HypA is a bacterial metallochaperone that helps deliver nickel to maturing hydrogenases. The site considered here combined helical and loop segments, presenting methionines, a tyrosine and a proline among more polar side chains.

Target sequence: MHQGCSGTFENGKQVVNKLRNMGYSAMPMSMPMVIHCSNCEESFSMETYEAKCPNCDMTYGVTPCHSHDPESVQAAGINY

Starting minibinder, 72 residues: SLEDYKEMLRDFIRPFRRMRRKGDMRIVRYLYLTAREVAARMNPGNDPDMIRMKRRYEGLIREMRRVLEANS

Predicted structure:
């Protein structure tokens, strides 16, 4: 489990940190989307620019400028 | 920060131009609505660099609207 998460999540952490610094983390997305969690393989609805997978607590983020593209959603780490 | 908004502006422009070229007006509309939300949350106060940055977002939003109207 944690071996596949060998602490890389750096891109996702940078995205989430930017969202938090700009005040966008809890902002509702213009286009909510269903995300396939890469950590636990469950699907969940991402409705804010920062959201946590409800099954495994993996934190995800996407910037507003990329929020139309599900492949731009980045994992930041469990409970980040 | 001003640098965060500058980076985000470039990251709106690139997919907008790509999706306009492809004719994907659904994505152009989503980019337009999202850029409007970002600009609406910008509060530059008396900072001249942030005032100019918000004007740049507004200019892009006007261009997106023109593209959407031309394809309606």
């Amino acid at each position: 489990m944690h071996q596949g998460c060998s602490g890389t999540f750096e891109n996702g952490k940078q995205v989430v940190n930017k969202l938090r610094n700009m005040g966008y983390s809890a902002m509702p997305m213009s286009m909510p989307m269903v995300i396939h969690c890469s950590n636990c393989e469950e699907s969940f609805s991402m409705e804010t620019y920062e959201a946590k997978c409800p099954n495994c607590d993996m934190t995800y983020g996407v910037t507003p400028c990329h929020s139309h593209d599900p492949e731009s959603v980045q994992a930041a780490g469990i409970n980040y | 920060s001003l640098e965060d908004y500058k980076e985000m502006l470039r990251d709106f422009i690139r997919p907008f131009r790509r999706m306009r070229r492809k004719g994907d007006m659904r994505i152009v509309r989503y980019l337009y609505l999202t850029a409007r939300e970002v600009a609406a949350r910008m509060n530059p106060g008396n900072d001249p660099d942030m005032i100019r940055m918000k004007r740049r977002y507004e200019g892009l939003i006007r261009e997106m609207r023109r593209v959407l109207e031309a394809n309606s």

All structures and binding effects described here were predicted by a model, and none should be taken as an experimental result.

Two binder helices formed the starting interface. Helix 1 ran from target K18, M22 and Y24 to the stretch between P64 and H68. Helix 2 shared target Y24, P64 and H68 and also covered the loop residues M27, S30 and M31. Each step tested one edit against the running best, initially the starting design.

## Step 1: E37→R

E37→R, in helix 2, was predicted to be tolerated, with no clear gain. Arginine kept glutamate's contact with target M27 and added a hydrogen bond to the backbone of target P28. Helix 1, however, lost contacts with target Y24, P64 and C65, which may have offset the new bond. E37 stayed.

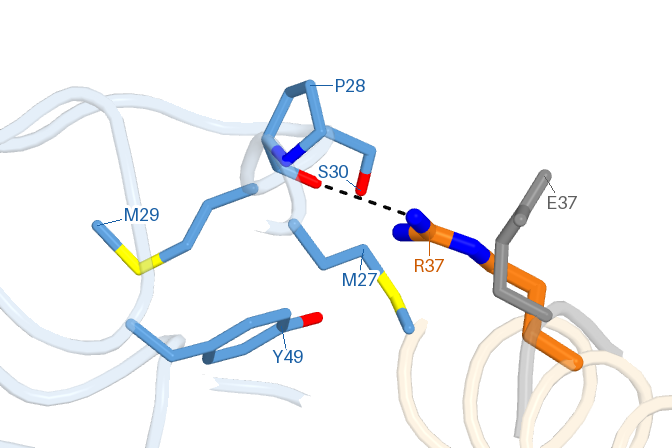
E37→R, with the old side chain in gray, the new one in orange, and target residues including M27, P28 and Y49 in blue. These views use one predicted model apiece and draw its polar contacts as dashes; the text follows the consensus of the predictions, so the two can differ.

## Step 2: Y30→I

The model predicted Y30→I, in helix 2, to be advantageous. Tyrosine had rested against target M31, whereas isoleucine touched both M31 and H68. A compact, branched hydrocarbon probably fitted better between those side chains. I30 entered the running best.

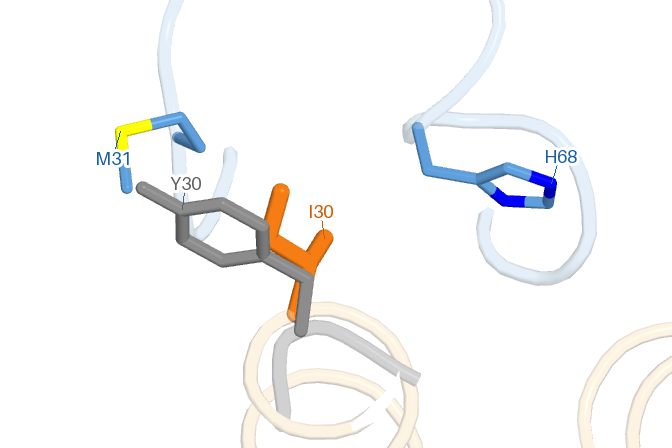
Y30→I beside target M31 and H68.

## Step 3: E37→R

With I30 in place, E37→R was predicted to be damaging. Arginine again bonded to the backbone of target P28, but now gave up the contact with M27, while binder P15 came away from target H68. The bond apparently did not repay the lost packing, and the edit was dropped.

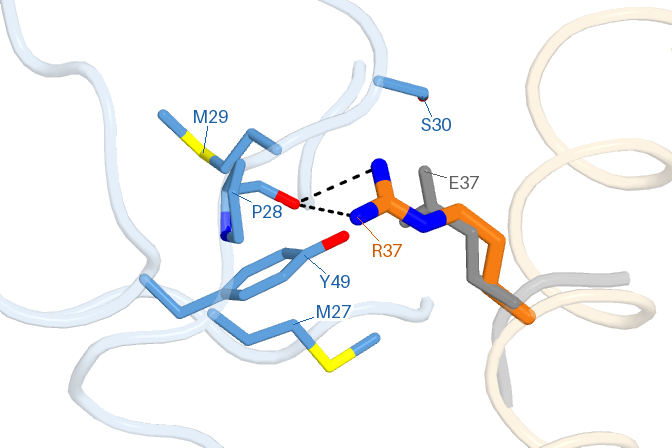
E37→R with target M27, P28, S30 and Y49.

## Step 4: R41→H

R41→H, farther along helix 2, was predicted to be advantageous. Histidine preserved arginine's packing against target Y24 and M27 and added a hydrogen bond to the backbone of M22. Elsewhere, binder Y5 gained packing with target Y24, binder M8 reached target P64, and binder E37 bonded to target Y49. The shorter ring may have let both helices settle more closely. H41 was carried forward.

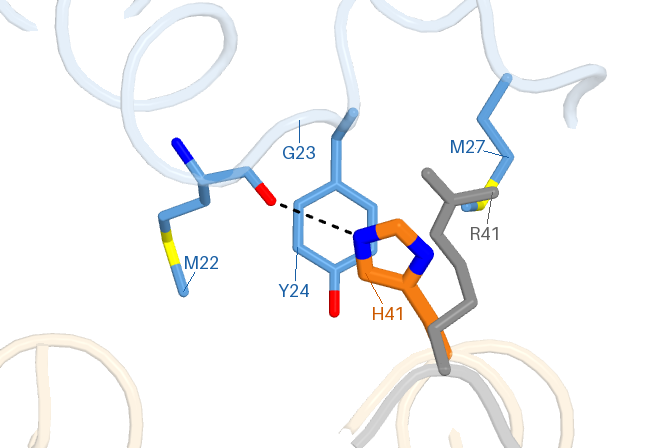
R41→H among target M22, G23, Y24 and M27.

## Step 5: I30→N

For I30→N, the predicted effect was damaging. Asparagine still touched target M31 and H68, but binder P15 and L31 both lost H68, and binder T34 lost its hydrogen bond to target S30. A polar amide was probably a poorer partner than isoleucine for the greasy methionine surface. I30 remained.

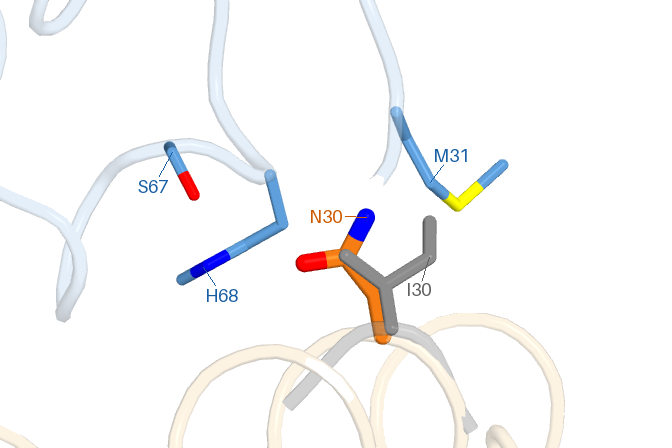
I30→N near target M31, S67 and H68.

## Step 6: E37→R

On the design carrying I30 and H41, E37→R was predicted to be tolerated, leaving things about level. Glutamate had touched target M27 and hydrogen-bonded to Y49. Arginine instead met target S30 and bonded to the P28 backbone, while binder H41 gained contact with target G23. This looked like an even exchange, and the running best was unchanged.

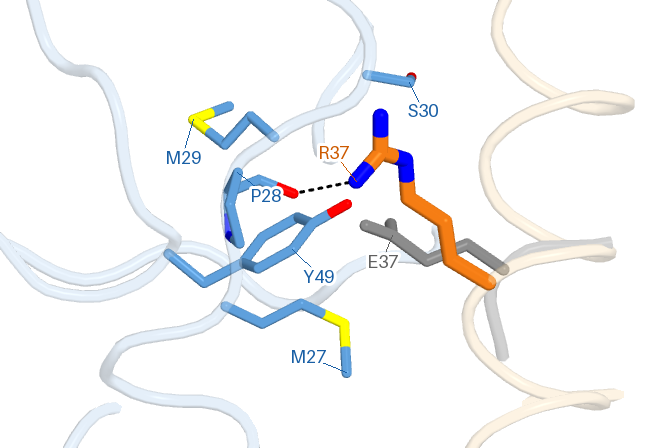
E37→R alongside target residues M27 through S30 and Y49.

## Step 7: L31→F

Enlarging a helix 2 side chain with L31→F was predicted to be damaging. Both leucine and phenylalanine lay against target H68, but the variant lost the contact between that histidine and binder P15. The rigid ring may have crowded a residue shared by both binder helices. L31 was retained.

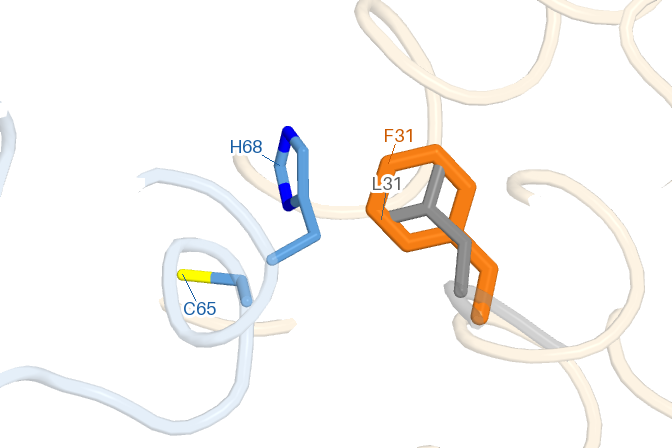
L31→F with target C65 and H68.

## Step 8: L33→Y

L33→Y, also in helix 2, was predicted to be tolerated and essentially neutral. Leucine only grazed target S30, and tyrosine did no more, suggesting that extra bulk at this edge of the interface had little to engage. The edit was not kept.

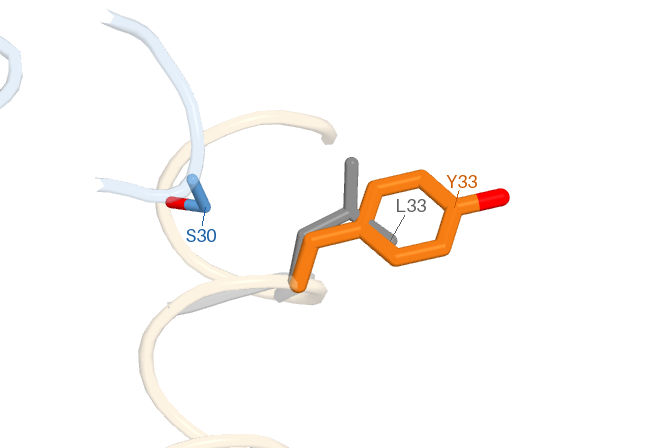
L33→Y next to target S30.

## Step 9: H41→N

The model predicted that H41→N would be damaging. Asparagine held on to target M27 but lost both the packing against Y24 and the hydrogen bond to the M22 backbone. Although an amide can form hydrogen bonds, it probably lacked the reach and ring surface to fill both roles. H41 stayed.

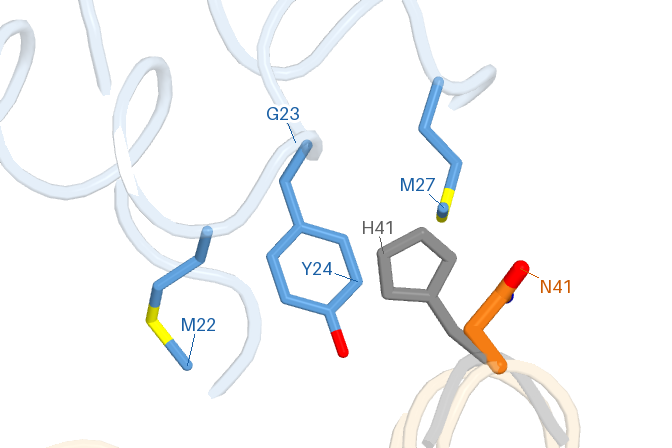
H41→N facing target M22, G23, Y24 and M27.

## Step 10: F12→H

In helix 1, F12→H was predicted to be damaging. Phenylalanine had covered target P64 and C65, while histidine reached only C65. Binder Y5 and V38 also lost packing with target Y24, and target S30 lost its bond to binder T34, though its backbone gained one from binder E37. The smaller, polar ring seemed a poor match for the nonpolar proline, and F12 was retained.

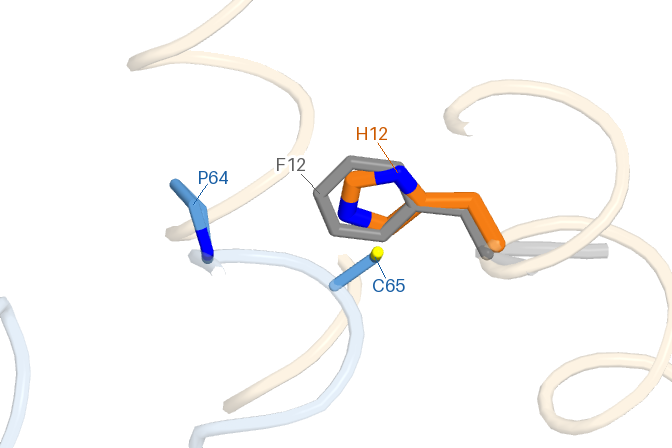
F12→H beside target P64 and C65.

## Step 11: E37→P

E37→P was predicted to be strongly advantageous. Proline kept the contact with target M27 and gave up those with Y49, while the backbone of binder V38 gained a hydrogen bond to target Y24. Proline often disrupts helices, and these contacts alone did not explain so large a gain. One possibility is that it helped to remove a charge beside the methionine without introducing another. P37 joined I30 and H41 in the running best.

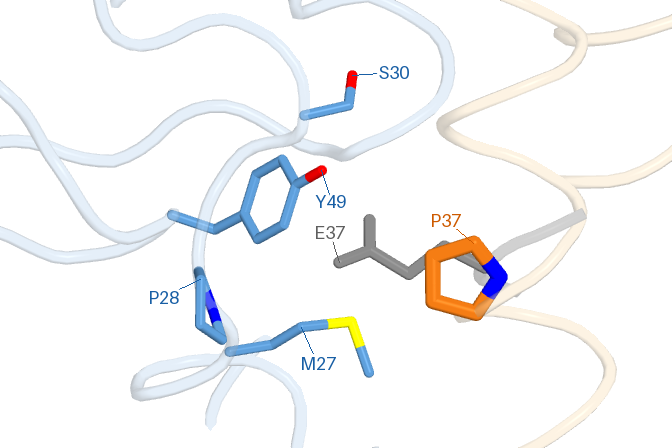
E37→P with target M27, P28, S30 and Y49.

## Step 12: Y5→W

A damaging effect was predicted for Y5→W, early in helix 1. Tryptophan still lay against target M22 and Y24 but lacked tyrosine's hydrogen bond to Y24. Binder H41 also lost its bond to the target M22 backbone, so the larger ring may have disturbed the polar contacts of both helices. Y5 remained.

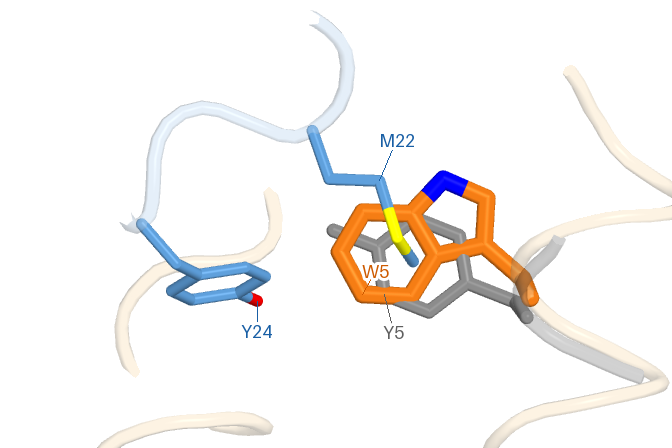
Y5→W near target M22 and Y24.

## Step 13: R26→P

R26→P, in helix 2, was predicted to be severely damaging. Arginine had made no consistent contact with the target, yet the variant could no longer be placed reliably on the site. Lost contacts could not account for this, although proline may have distorted the helix leading into binder I27 and I30. The edit was discarded.

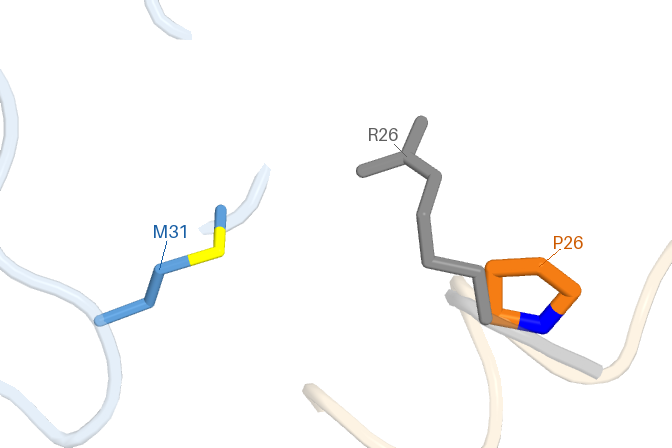
R26→P near target M31, with the variant superimposed on the earlier design's pose.

## Step 14: P37→Q

The model predicted P37→Q to be tolerated, with little net change. Glutamine kept target M27, touched Y49, and hydrogen-bonded to both Y49 and the P28 backbone. In exchange, target Y24 lost its packing with binder Y5 and its bond to the binder V38 backbone, and binder M8 left target P64. The similar showing of two very different neutral residues suggested that lack of charge mattered more than proline's shape. P37 stayed.

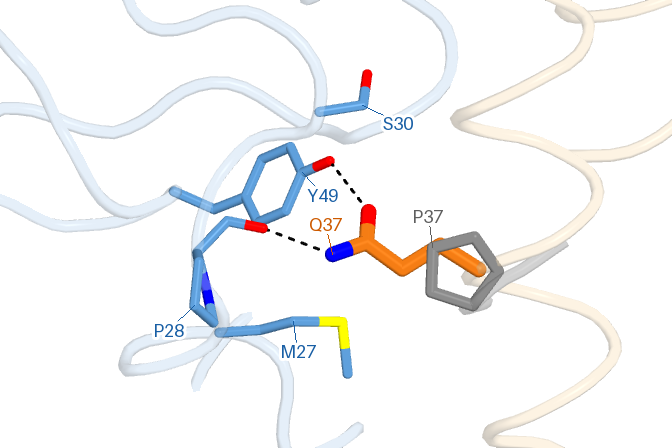
P37→Q among target M27, P28, S30 and Y49.

## Step 15: V38→I

V38→I, in helix 2, was predicted to be highly damaging. Isoleucine touched target Y24 and P64 as valine had, but the backbone hydrogen bond to Y24 disappeared. That bond had been lost without penalty in the previous step, so crowding by the extra carbon seemed a likelier cause. V38 was retained.

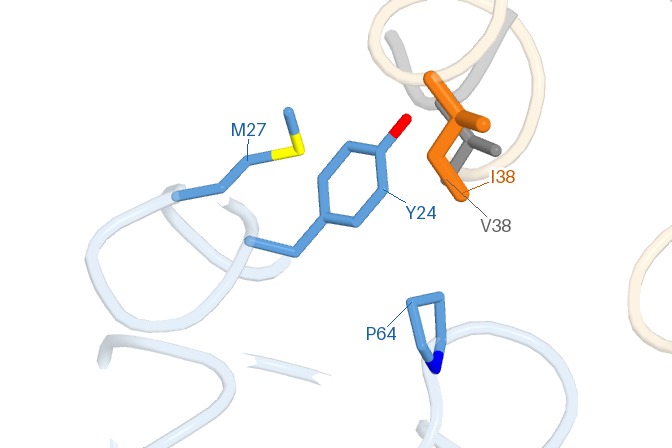
V38→I with target Y24, M27 and P64.

## Step 16: T34→Y

For T34→Y, in helix 2, the predicted effect was severely damaging. Threonine had hydrogen-bonded to target S30 while resting against P64. With tyrosine, the model found no dependable bound arrangement, probably because the ring could not fit a space suited to a small side chain. T34 remained.

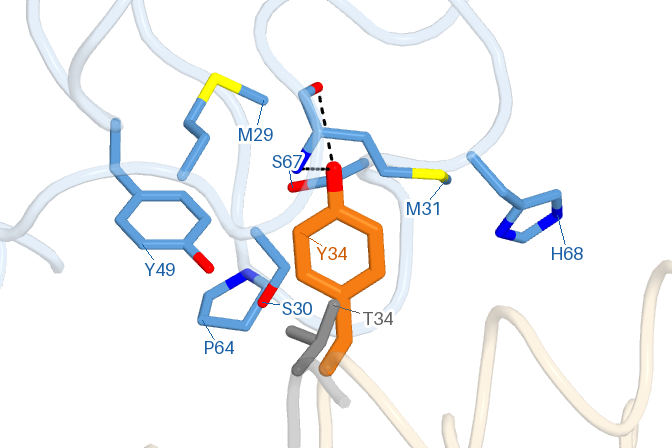
T34→Y amid target residues including S30, M31, Y49, P64 and H68.

## Step 17: F12→I

Back in helix 1, F12→I was predicted to be strongly damaging. Isoleucine kept target C65 but lost P64. Binder M8 also lost P64, and the binder V38 backbone no longer bonded to target Y24. Taken with the histidine result, this suggested that the position needed a side chain both broad and nonpolar. F12 stayed.

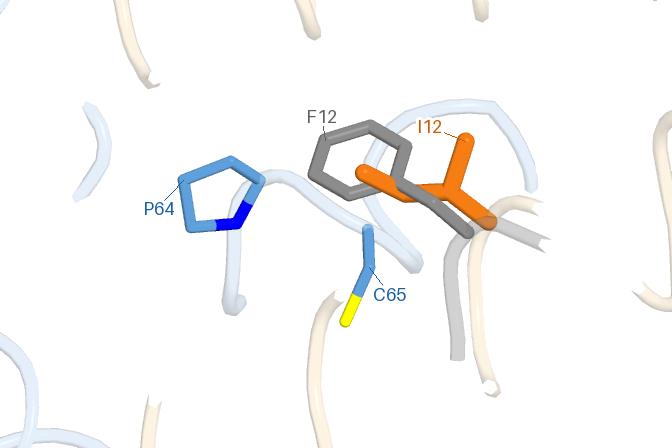
F12→I next to target P64 and C65.

## What the predictions favored

The best design of the series carried Y30→I/E37→P/R41→H. It was predicted to be far better than the start, and its interface was modelled with confidence.

Final sequence: SLEDYKEMLRDFIRPFRRMRRKGDMRIVRILYLTARPVAAHMNPGNDPDMIRMKRRYEGLIREMRRVLEANS

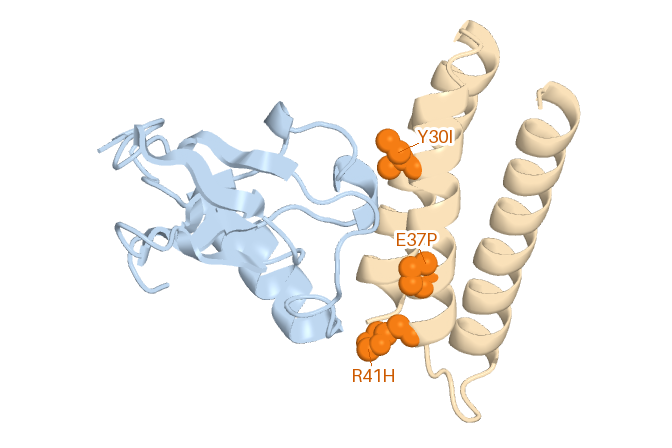
The whole final complex, with the target in pale blue, the binder in pale orange, and the changed side chains I30, P37 and H41 as orange spheres.

The predictions favored a closely fitted, largely nonpolar core around target Y24, P64 and C65. On the binder, that meant phenylalanine at 12, valine at 38, and a small, hydrogen-bonding threonine at 34. Near target M22 and Y24, they preferred rings that could both pack and hydrogen-bond, namely tyrosine at binder position 5 and histidine at 41. Position 30 did best with a compact hydrophobic side chain between target M31 and H68, and position 37 with uncharged proline or glutamine beside target M27. Binder D4, E7, M8, D11, P15 and I27 completed the interface, with E7 forming a salt bridge to target K18, but their preferences went untested.

The predictions argued against extra bulk at binder positions 5, 31, 34 and 38, smaller side chains at 12, asparagine at 30 or 41, a charge at 37, and proline at 26. Several damaging edits kept their own packing while loosening contacts elsewhere, so the favored side chains appeared to be those that let both helices sit on the target together.